# Nanobody mutations against the LexA repressor

The target is the LexA repressor from Betaproteobacteria: MDKIIPIKPQAPADACSGAESFALMVLGDSMLPEFSEGEIIIIEPEGLATDGAYVLAFHHEEWIFRQLRRADDAWRLCPLNPAYPEIDIADLSAVRGVIIQKAKPGRRRALKTYVA

The starting nanobody, numbered sequentially along its chain: ELQLVESGGGLVQAGGSLTVSCAASGRTSSIFLMGWSRQAPGKERELVAGISKSGFANYADTVKGRFTISRDNAKNTLYLQMNSLKPEDTAMYYCAAITWDSGGYGIDYWGQGTQVTVSG

This is the structural model for those sequences.
């Protein structure tokens, strides 16, 4: 049985700076098997982007959701689904937030966080 | 309770445009994420677009560039502008809203749907 941790409430609509966490729906299958379509991800815009973190990035005028990997002297945005390409990036300027939580779809949401 | 009512569906020719709407009523102050899904006959329901309370929108690849999601928080209304419609866009379109409950858990609400049919 998965542990349930409450989703942090999102800031009201007037939070425009990106300083507060916000939610998005996962669309598509680029991050399978870990992130399924319809799951809710909570993004912290000021989160620390480190090797292995899941990140929201702005790349070629598109918002994409990937795993950040350190590669020698550079970085890589990696889909978990191998049907999608990896993307080399020179620095972290494309990274615009870190996924800190996810919630499963359904009438009662459950966060996946810890094994207690 | 939160209720969602879709409207604006109809028959449109391929290449045409249509806007569907979703009016939210009831406990609307707790909504933090809204979106659209669709289900074509004989197919699984798929998510089409989502929008955060602050206006961040994301789209399925199949509709990117053609569809625009927007919301009017003052009217508690969600919109989907559909341009360059294709027969493959024929589906029942459902509005969704995600809210907090008193325990901090997200709860999904879904509307009854509005039919969009693209001929040609």
């Amino acid at each position: 049985m998965d542990k349930i941790i409450p989703i942090k409430p999102q800031a009201p609509a007037d939070a425009c700076s990106g300083a507060e966490s916000f939610a998005l729906m996962v669309l598509g299958d680029s991050m399978l098997p870990e992130f399924s379509e319809g799951e809710i991800i909570i993004i912290e815009p000021e989160g620390l982007a480190t090797d292995g973190a899941y990140v929201l990035a702005f790349h070629h005028e598109e918002w994409i959701f990937r795993q950040l990997r350190r590669a020698d002297d550079a970085w890589r945005l990696c889909p978990l689904n191998p049907a999608y390409p990896e993307i080399d990036i020179a620095d972290l300027s494309a990274v615009r937030g870190v996924i800190i939580q996810k919630a499963k779809p359904g009438r009662r949401r459950a966060l996946k966080t810890y094994v207690a | 309770e939160l209720q969602l009512v879709e409207s604006g569906g109809g028959l449109v020719q391929a290449g045409g445009s249509l806007t569907v709407s979703c009016a939210a009523s009831g406990r609307t102050s707790s909504i933090f994420l809204m979106g659209w899904s669709r289900q074509a006959p004989g197919k699984e329901r798929e998510l089409v677009a989502g929008i955060s309370k602050s206006g961040f929108a994301n789209y399925a690849d199949t509709v990117k560039g053609r569809f625009t999601i927007s919301r009017d928080n003052a009217k508690n209304t969600l919109y989907l502008q559909m341009n360059s419609l294709k027969p493959e866009d024929t589906a029942m379109y459902y509005c969704a809203a995600i809210t907090w409950d008193s325990g901090g858990y997200g709860i999904d609400y879904w509307g009854q749907g509005t039919q969009v049919t693209v001929s040609g």

All structures and binding changes here are computational predictions, not laboratory measurements.

## 1. I98Y

Ile98, in the binder's CDR3, only grazes target Ile40. What does I98Y do?

It is predicted to strengthen binding, and this candidate becomes the incumbent, the design on which further mutations are made. Tyr98 rests against target Met25, Ile40 and Pro105, so its larger ring probably covers nonpolar surface that isoleucine cannot reach.

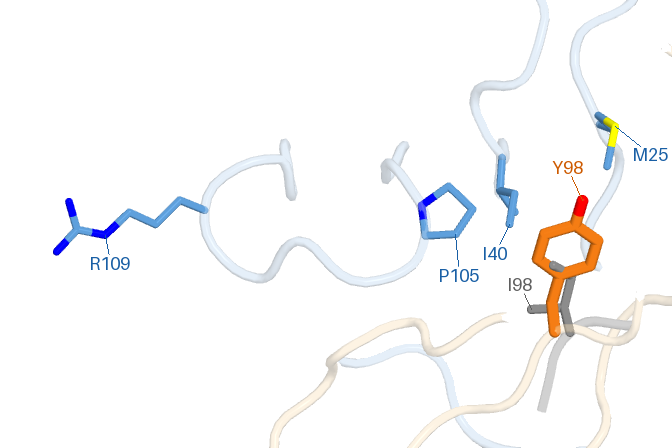
I98Y, with the old side chain in gray, the new one in orange, and target Met25, Ile40, Pro105 and Arg109 in blue. Only one of the repeated predictions is pictured each time, with dashes for its possible hydrogen bonds; a bond that most other predictions lack is treated as absent in the text.

## 2. L33I

CDR1's Leu33 sits against target Ala23, Leu24, Met25 and Ile40. How does L33I fare?

It is expected to reduce affinity sharply, and the incumbent stays. No reliable binding arrangement emerges, so contacts cannot explain the loss. Isoleucine branches closer to the backbone than leucine, which may fit this site poorly.

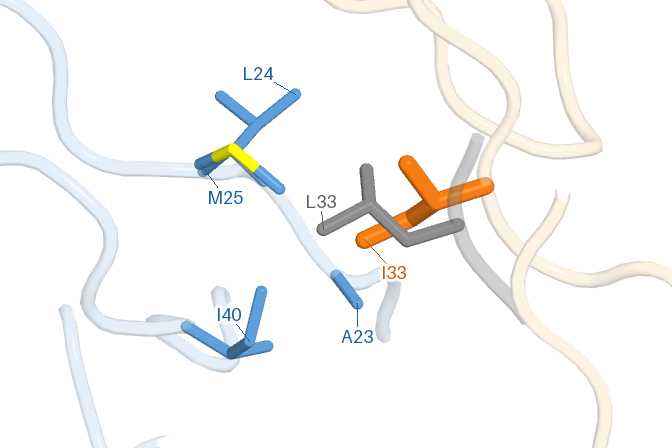
L33I beside target Ala23, Leu24, Met25 and Ile40.

## 3. W100V/D108M

In CDR3, Trp100 touches target Leu111 and Asp108 touches target Pro105. What follows from W100V/D108M?

The pair is predicted to impair binding severely and is dropped. The binder cannot be placed with confidence, leaving it unclear whether losing the aromatic ring, the negative charge or both is responsible.

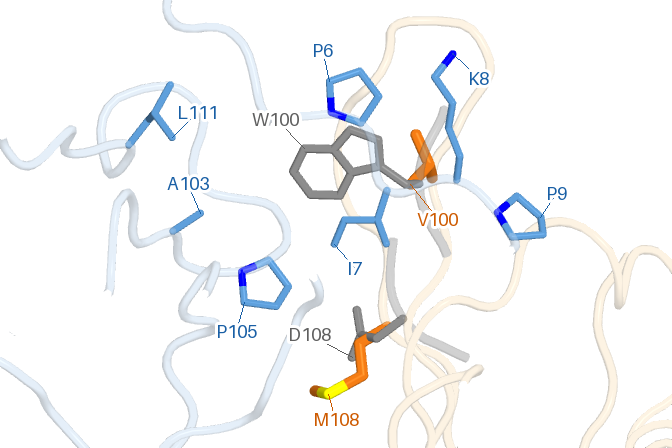
W100V/D108M with nearby target residues, including Ile7, Pro105 and Leu111.

## 4. G106V

The binder's Gly106, in CDR3, shares a backbone hydrogen bond with the target's Gly106. What is the effect of G106V?

It is predicted to improve binding and joins the incumbent. Val106 keeps the hydrogen bond and also leans on target Pro105, suggesting a benefit from adding a nonpolar side chain where there was none.

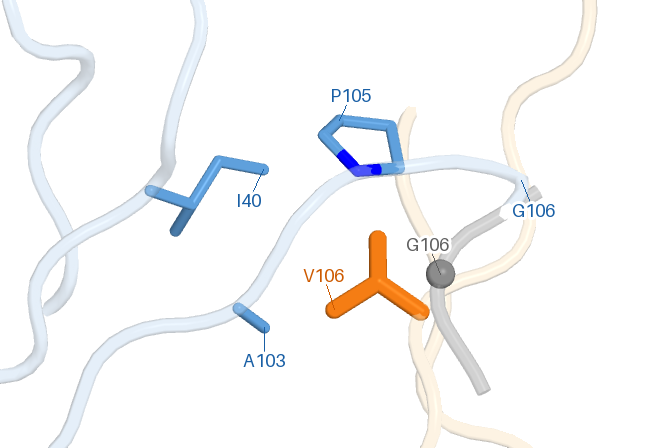
G106V near target Ile40, Ala103, Pro105 and Gly106.

## 5. S54P

Ser54 in CDR2 lies against target Cys16. How does S54P change binding?

This mutation is expected to enhance affinity and is carried forward. Pro54 meets target Phe22, while binder Tyr105 gains a contact with target Arg109. Proline's ring plausibly suits the aromatic surface, and it may also stiffen the loop.

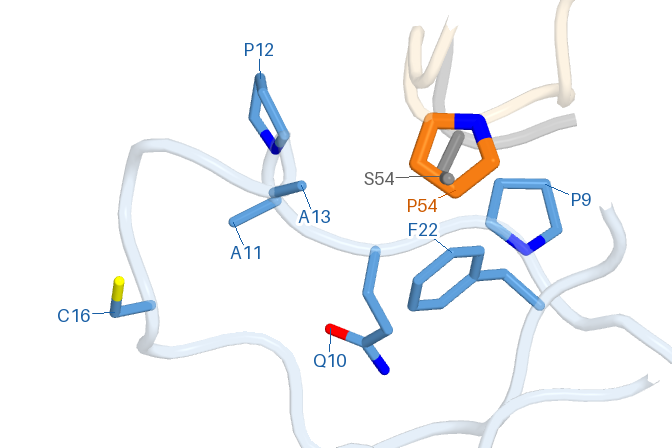
S54P among target residues including Pro12, Cys16 and Phe22.

## 6. L33D

In the incumbent, CDR1's Leu33 nestles against target Leu24, Met25 and Ile40. What happens with L33D?

Binding is predicted to weaken greatly, so leucine stays. Asp33 forms a hydrogen bond to the backbone of target Met25 but gives up leucine's packing. Elsewhere, binder Asn58 reaches target Leu24 and binder Tyr105 leaves target Arg109. The hydrogen bond probably cannot repay the cost of placing a charge on a hydrophobic patch.

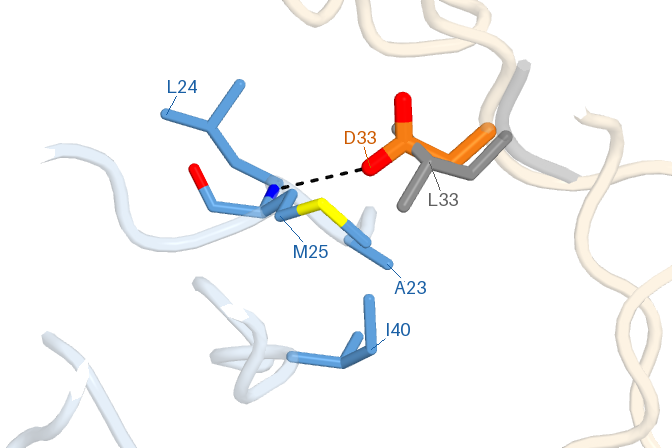
L33D with target Ala23, Leu24, Met25 and Ile40.

## 7. N58F

CDR2's Asn58 hydrogen-bonds to the backbone of target Met25 and touches target Leu27. How does N58F compare?

It is predicted to diminish binding substantially and is set aside. Phe58 contacts target Leu24, Met25 and Leu27, but its ring cannot form the hydrogen bond. The binder shifts, separating its Leu33 from target Leu24 and its Tyr98 from target Ile40. Added bulk and a missing polar anchor likely unsettle the wider interface.

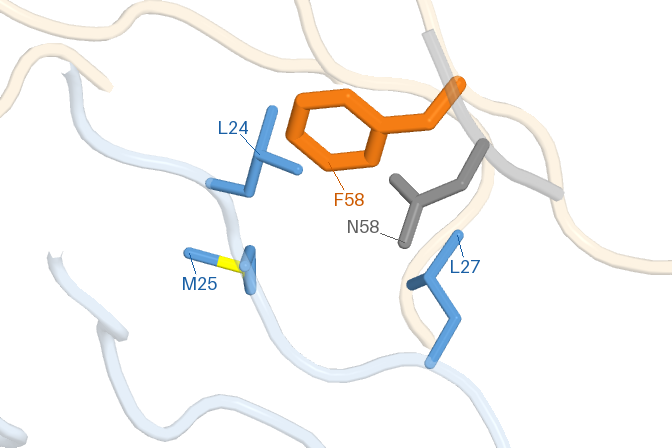
N58F beside target Leu24, Met25 and Leu27.

## 8. N58R

Binder Asn58 therefore still meets the target's Met25 backbone and Leu27. What about N58R?

Arginine is expected to reduce affinity, and the incumbent stands. Arg58 lies along target Leu24, Trp63 and Phe65 and hydrogen-bonds to the backbones of target Met25 and Trp63. These contacts do not explain the decline, though confining a long, charged side chain may cost more than they return.

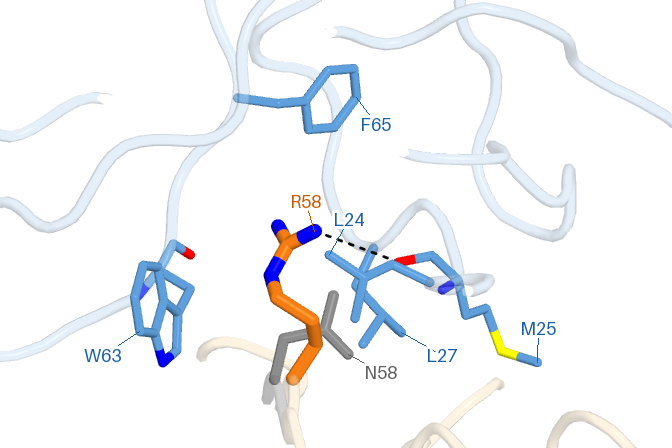
N58R with target Leu24, Met25, Leu27, Trp63 and Phe65.

## 9. Y105Q

Tyr105 in CDR3 rests on target Arg108 and Arg109. What does Y105Q do?

Predicted binding is about the same, and the incumbent keeps tyrosine. Gln105 only brushes target Arg107, Arg108 and Arg109, which suggests that close packing on this basic stretch contributes little.

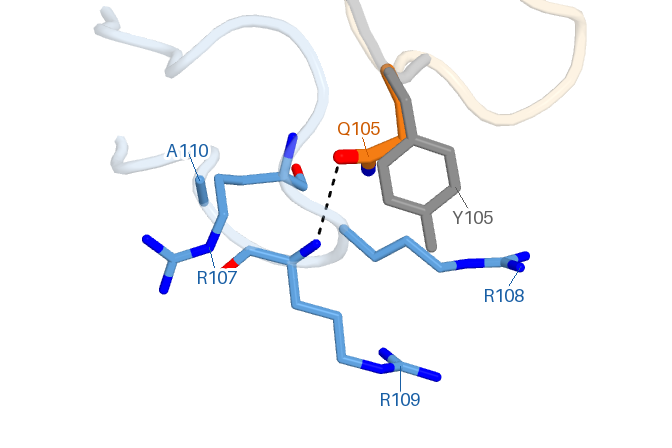
Y105Q near target Arg107, Arg108, Arg109 and Ala110.

## 10. S52E/D108K

CDR2's Ser52 skims target Phe22 and Ala23, while CDR3's Asp108 contacts target Pro105. How does S52E/D108K fare?

This candidate is predicted to impair binding heavily and is discarded. Glu52 presses on target Phe22 and Ala23, hydrogen-bonding to the latter's backbone, while Lys108 scarcely reaches target Pro105. The binder moves, and its Leu33, Pro54 and Phe56 lose contact with target Leu24, Phe22 and Trp63, respectively. Glutamate may crowd the interface, or lysine may be repelled by the target's basic residues, but their effects cannot be separated.

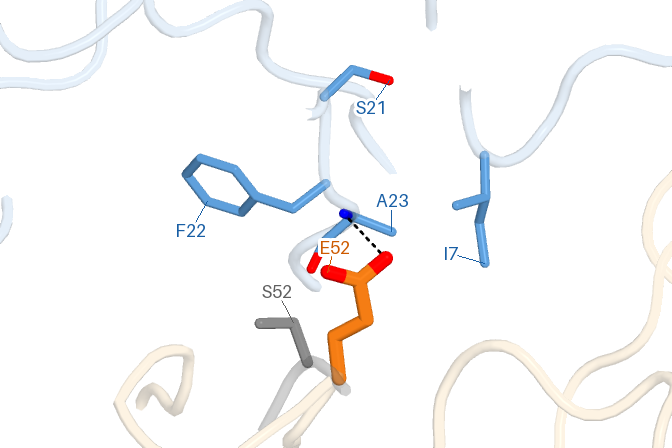
S52E beside target Ile7, Ser21, Phe22 and Ala23.

## 11. F32V/W100Y

Phe32 in CDR1 touches target Ala23 and Ile40, and Trp100 in CDR3 now touches target Ile42. What comes of F32V/W100Y?

Affinity is expected to hold roughly steady, and neither mutation is adopted. Val32 retains only target Ala23, while Tyr100 keeps target Ile42 and hydrogen-bonds to target Gln101. As the binder resettles, its Leu33 gains target Ala23, its Asn58 gains target Leu24, and its Tyr105 loses target Arg109. The gains and losses may cancel.

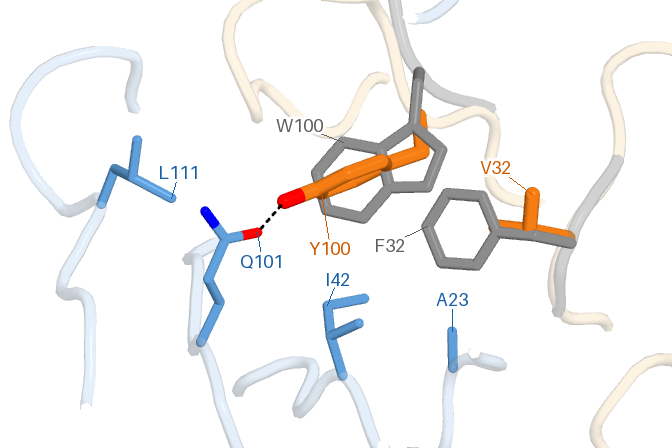
F32V/W100Y, with the old binder laid onto the new pose, near target Ala23, Ile42, Gln101 and Leu111.

## 12. K53W/V106Q

CDR2's Lys53 has no consistent partner on the target. CDR3's Val106 contacts target Ile40 and Pro105 and shares a backbone hydrogen bond with target Gly106. What is the effect of K53W/V106Q?

Together they are predicted to weaken binding markedly, so the incumbent remains. Trp53 reaches target Gln10, and Gln106 keeps valine's partners, but binder Trp100 and Asp108 lose target Ile42 and Pro105, respectively. A polar glutamine on this nonpolar surface might disturb CDR3, although the tryptophan could also be responsible.

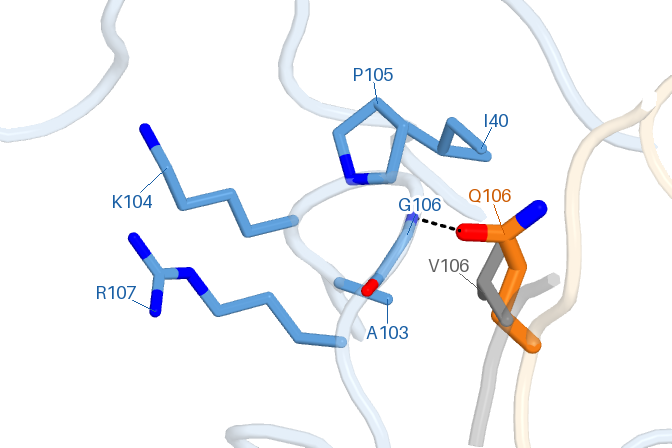
V106Q among target residues including Ile40, Pro105 and Gly106.

## 13. F56L/V106P

Phe56 in CDR2 lies against target Phe22 and Trp63, and binder Val106 still engages target Ile40, Pro105 and Gly106. What happens with F56L/V106P?

The pair is predicted to boost binding, making this candidate the incumbent. Leu56 keeps both aromatic partners. Pro106 gives up the backbone hydrogen bond but fits against target Ile40, Ala103, Lys104 and Pro105. The binder shifts, and its Tyr105 trades target Arg109 for Leu111. Broader packing and a stiffer CDR3 could explain the gain, but neither mutation is tested alone.

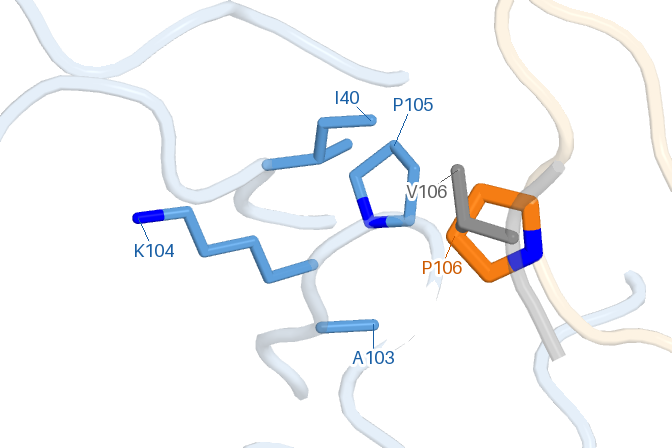
V106P with target Ile40, Ala103, Lys104 and Pro105.

## 14. Y105F

CDR3's Tyr105 now contacts target Arg108 and Leu111. How does Y105F compare?

It leaves predicted affinity essentially unchanged, and tyrosine stays. Phe105 has the same partners, so the hydroxyl group appears dispensable.

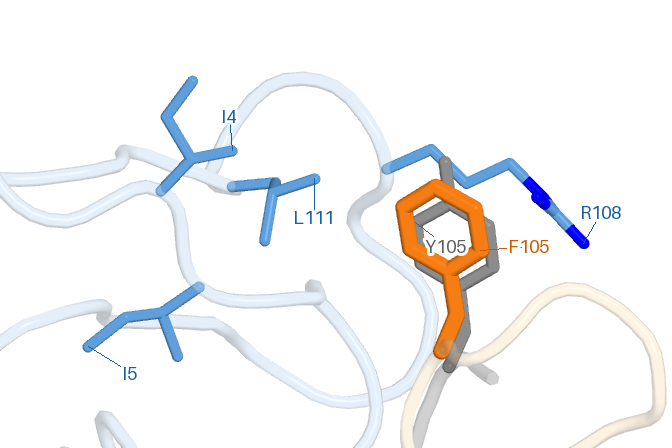
Y105F near target Ile4, Ile5, Arg108 and Leu111.

## 15. N58P

In CDR2, Asn58 retains its hydrogen bond to the target's Met25 backbone and its contact with target Leu27. What does N58P do?

Proline is predicted to diminish binding and is not kept. Pro58 touches target Leu24 and Leu27 without the hydrogen bond, and binder framework residue Lys64 loses contact with target Glu62. Taken with phenylalanine and arginine, this suggests that the site prefers a side chain both compact and able to hydrogen-bond.

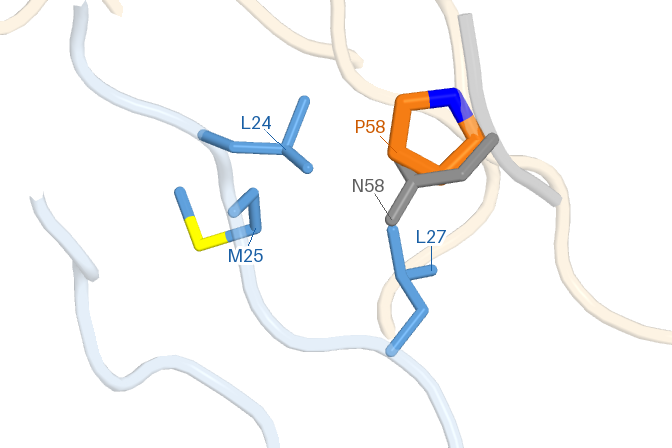
N58P beside target Leu24, Met25 and Leu27.

## 16. L56V

CDR2's Leu56 sits against target Phe22 and Trp63. What follows from L56V?

Little change in affinity is expected, and leucine remains. Val56 touches both residues plus target Leu24, so this position seems to accept hydrophobic side chains of different sizes.

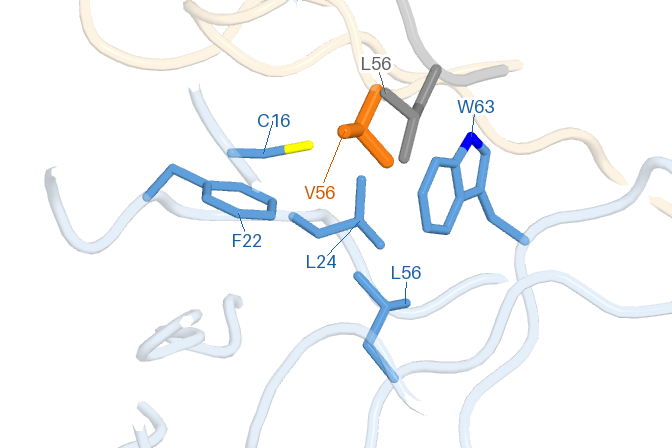
L56V with target residues including Phe22, Leu24 and Trp63.

## What the predictions favor

Candidate 13 is the best overall and is predicted to bind far more strongly than the starting nanobody. It carries S54P/F56L/I98Y/G106P, with position 106 reached by way of valine.

Its sequence: ELQLVESGGGLVQAGGSLTVSCAASGRTSSIFLMGWSRQAPGKERELVAGISKPGLANYADTVKGRFTISRDNAKNTLYLQMNSLKPEDTAMYYCAAYTWDSGGYPIDYWGQGTQVTVSG

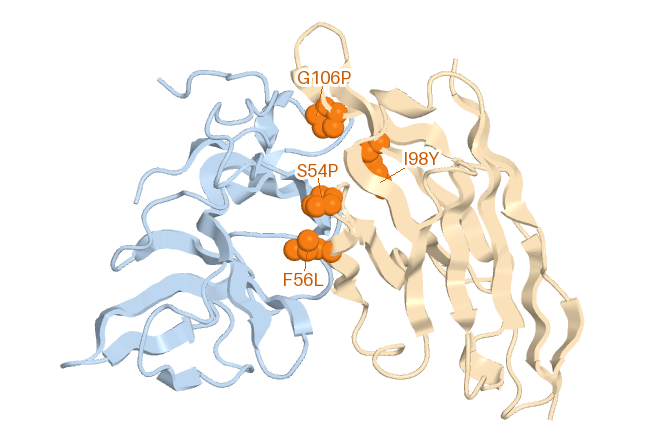
The whole final complex, with the target in pale blue, the binder in pale orange, and side chains that differ from the start as orange spheres.

The predictions favor well-fitted hydrophobic coverage of the target's strands. Binder Leu33 and Tyr98 cover target Met25 and Ile40, supported by binder Phe32 and framework Leu47, while binder Trp100 rests on target Ile42. Alongside them, the binder's compact, polar Asn58 hydrogen-bonds to the target's Met25 backbone, and its Lys64 forms a salt bridge with target Glu62.

In the binder's loops, the favored choices are proline at 54 and a hydrophobic residue at 56, facing the target's aromatic Phe22 and Trp63 patch, and a compact nonpolar residue at 106 against target Pro105. Binder position 105 is tolerant, accepting tyrosine, phenylalanine or glutamine.

The predictions argue against charge or altered branching at binder position 33, and against bulky, charged or proline replacements at 58. Replacing binder Asp108 also warrants caution, though that evidence comes only from paired mutations. Extra contacts alone are a poor guide, especially when they come at the expense of existing packing.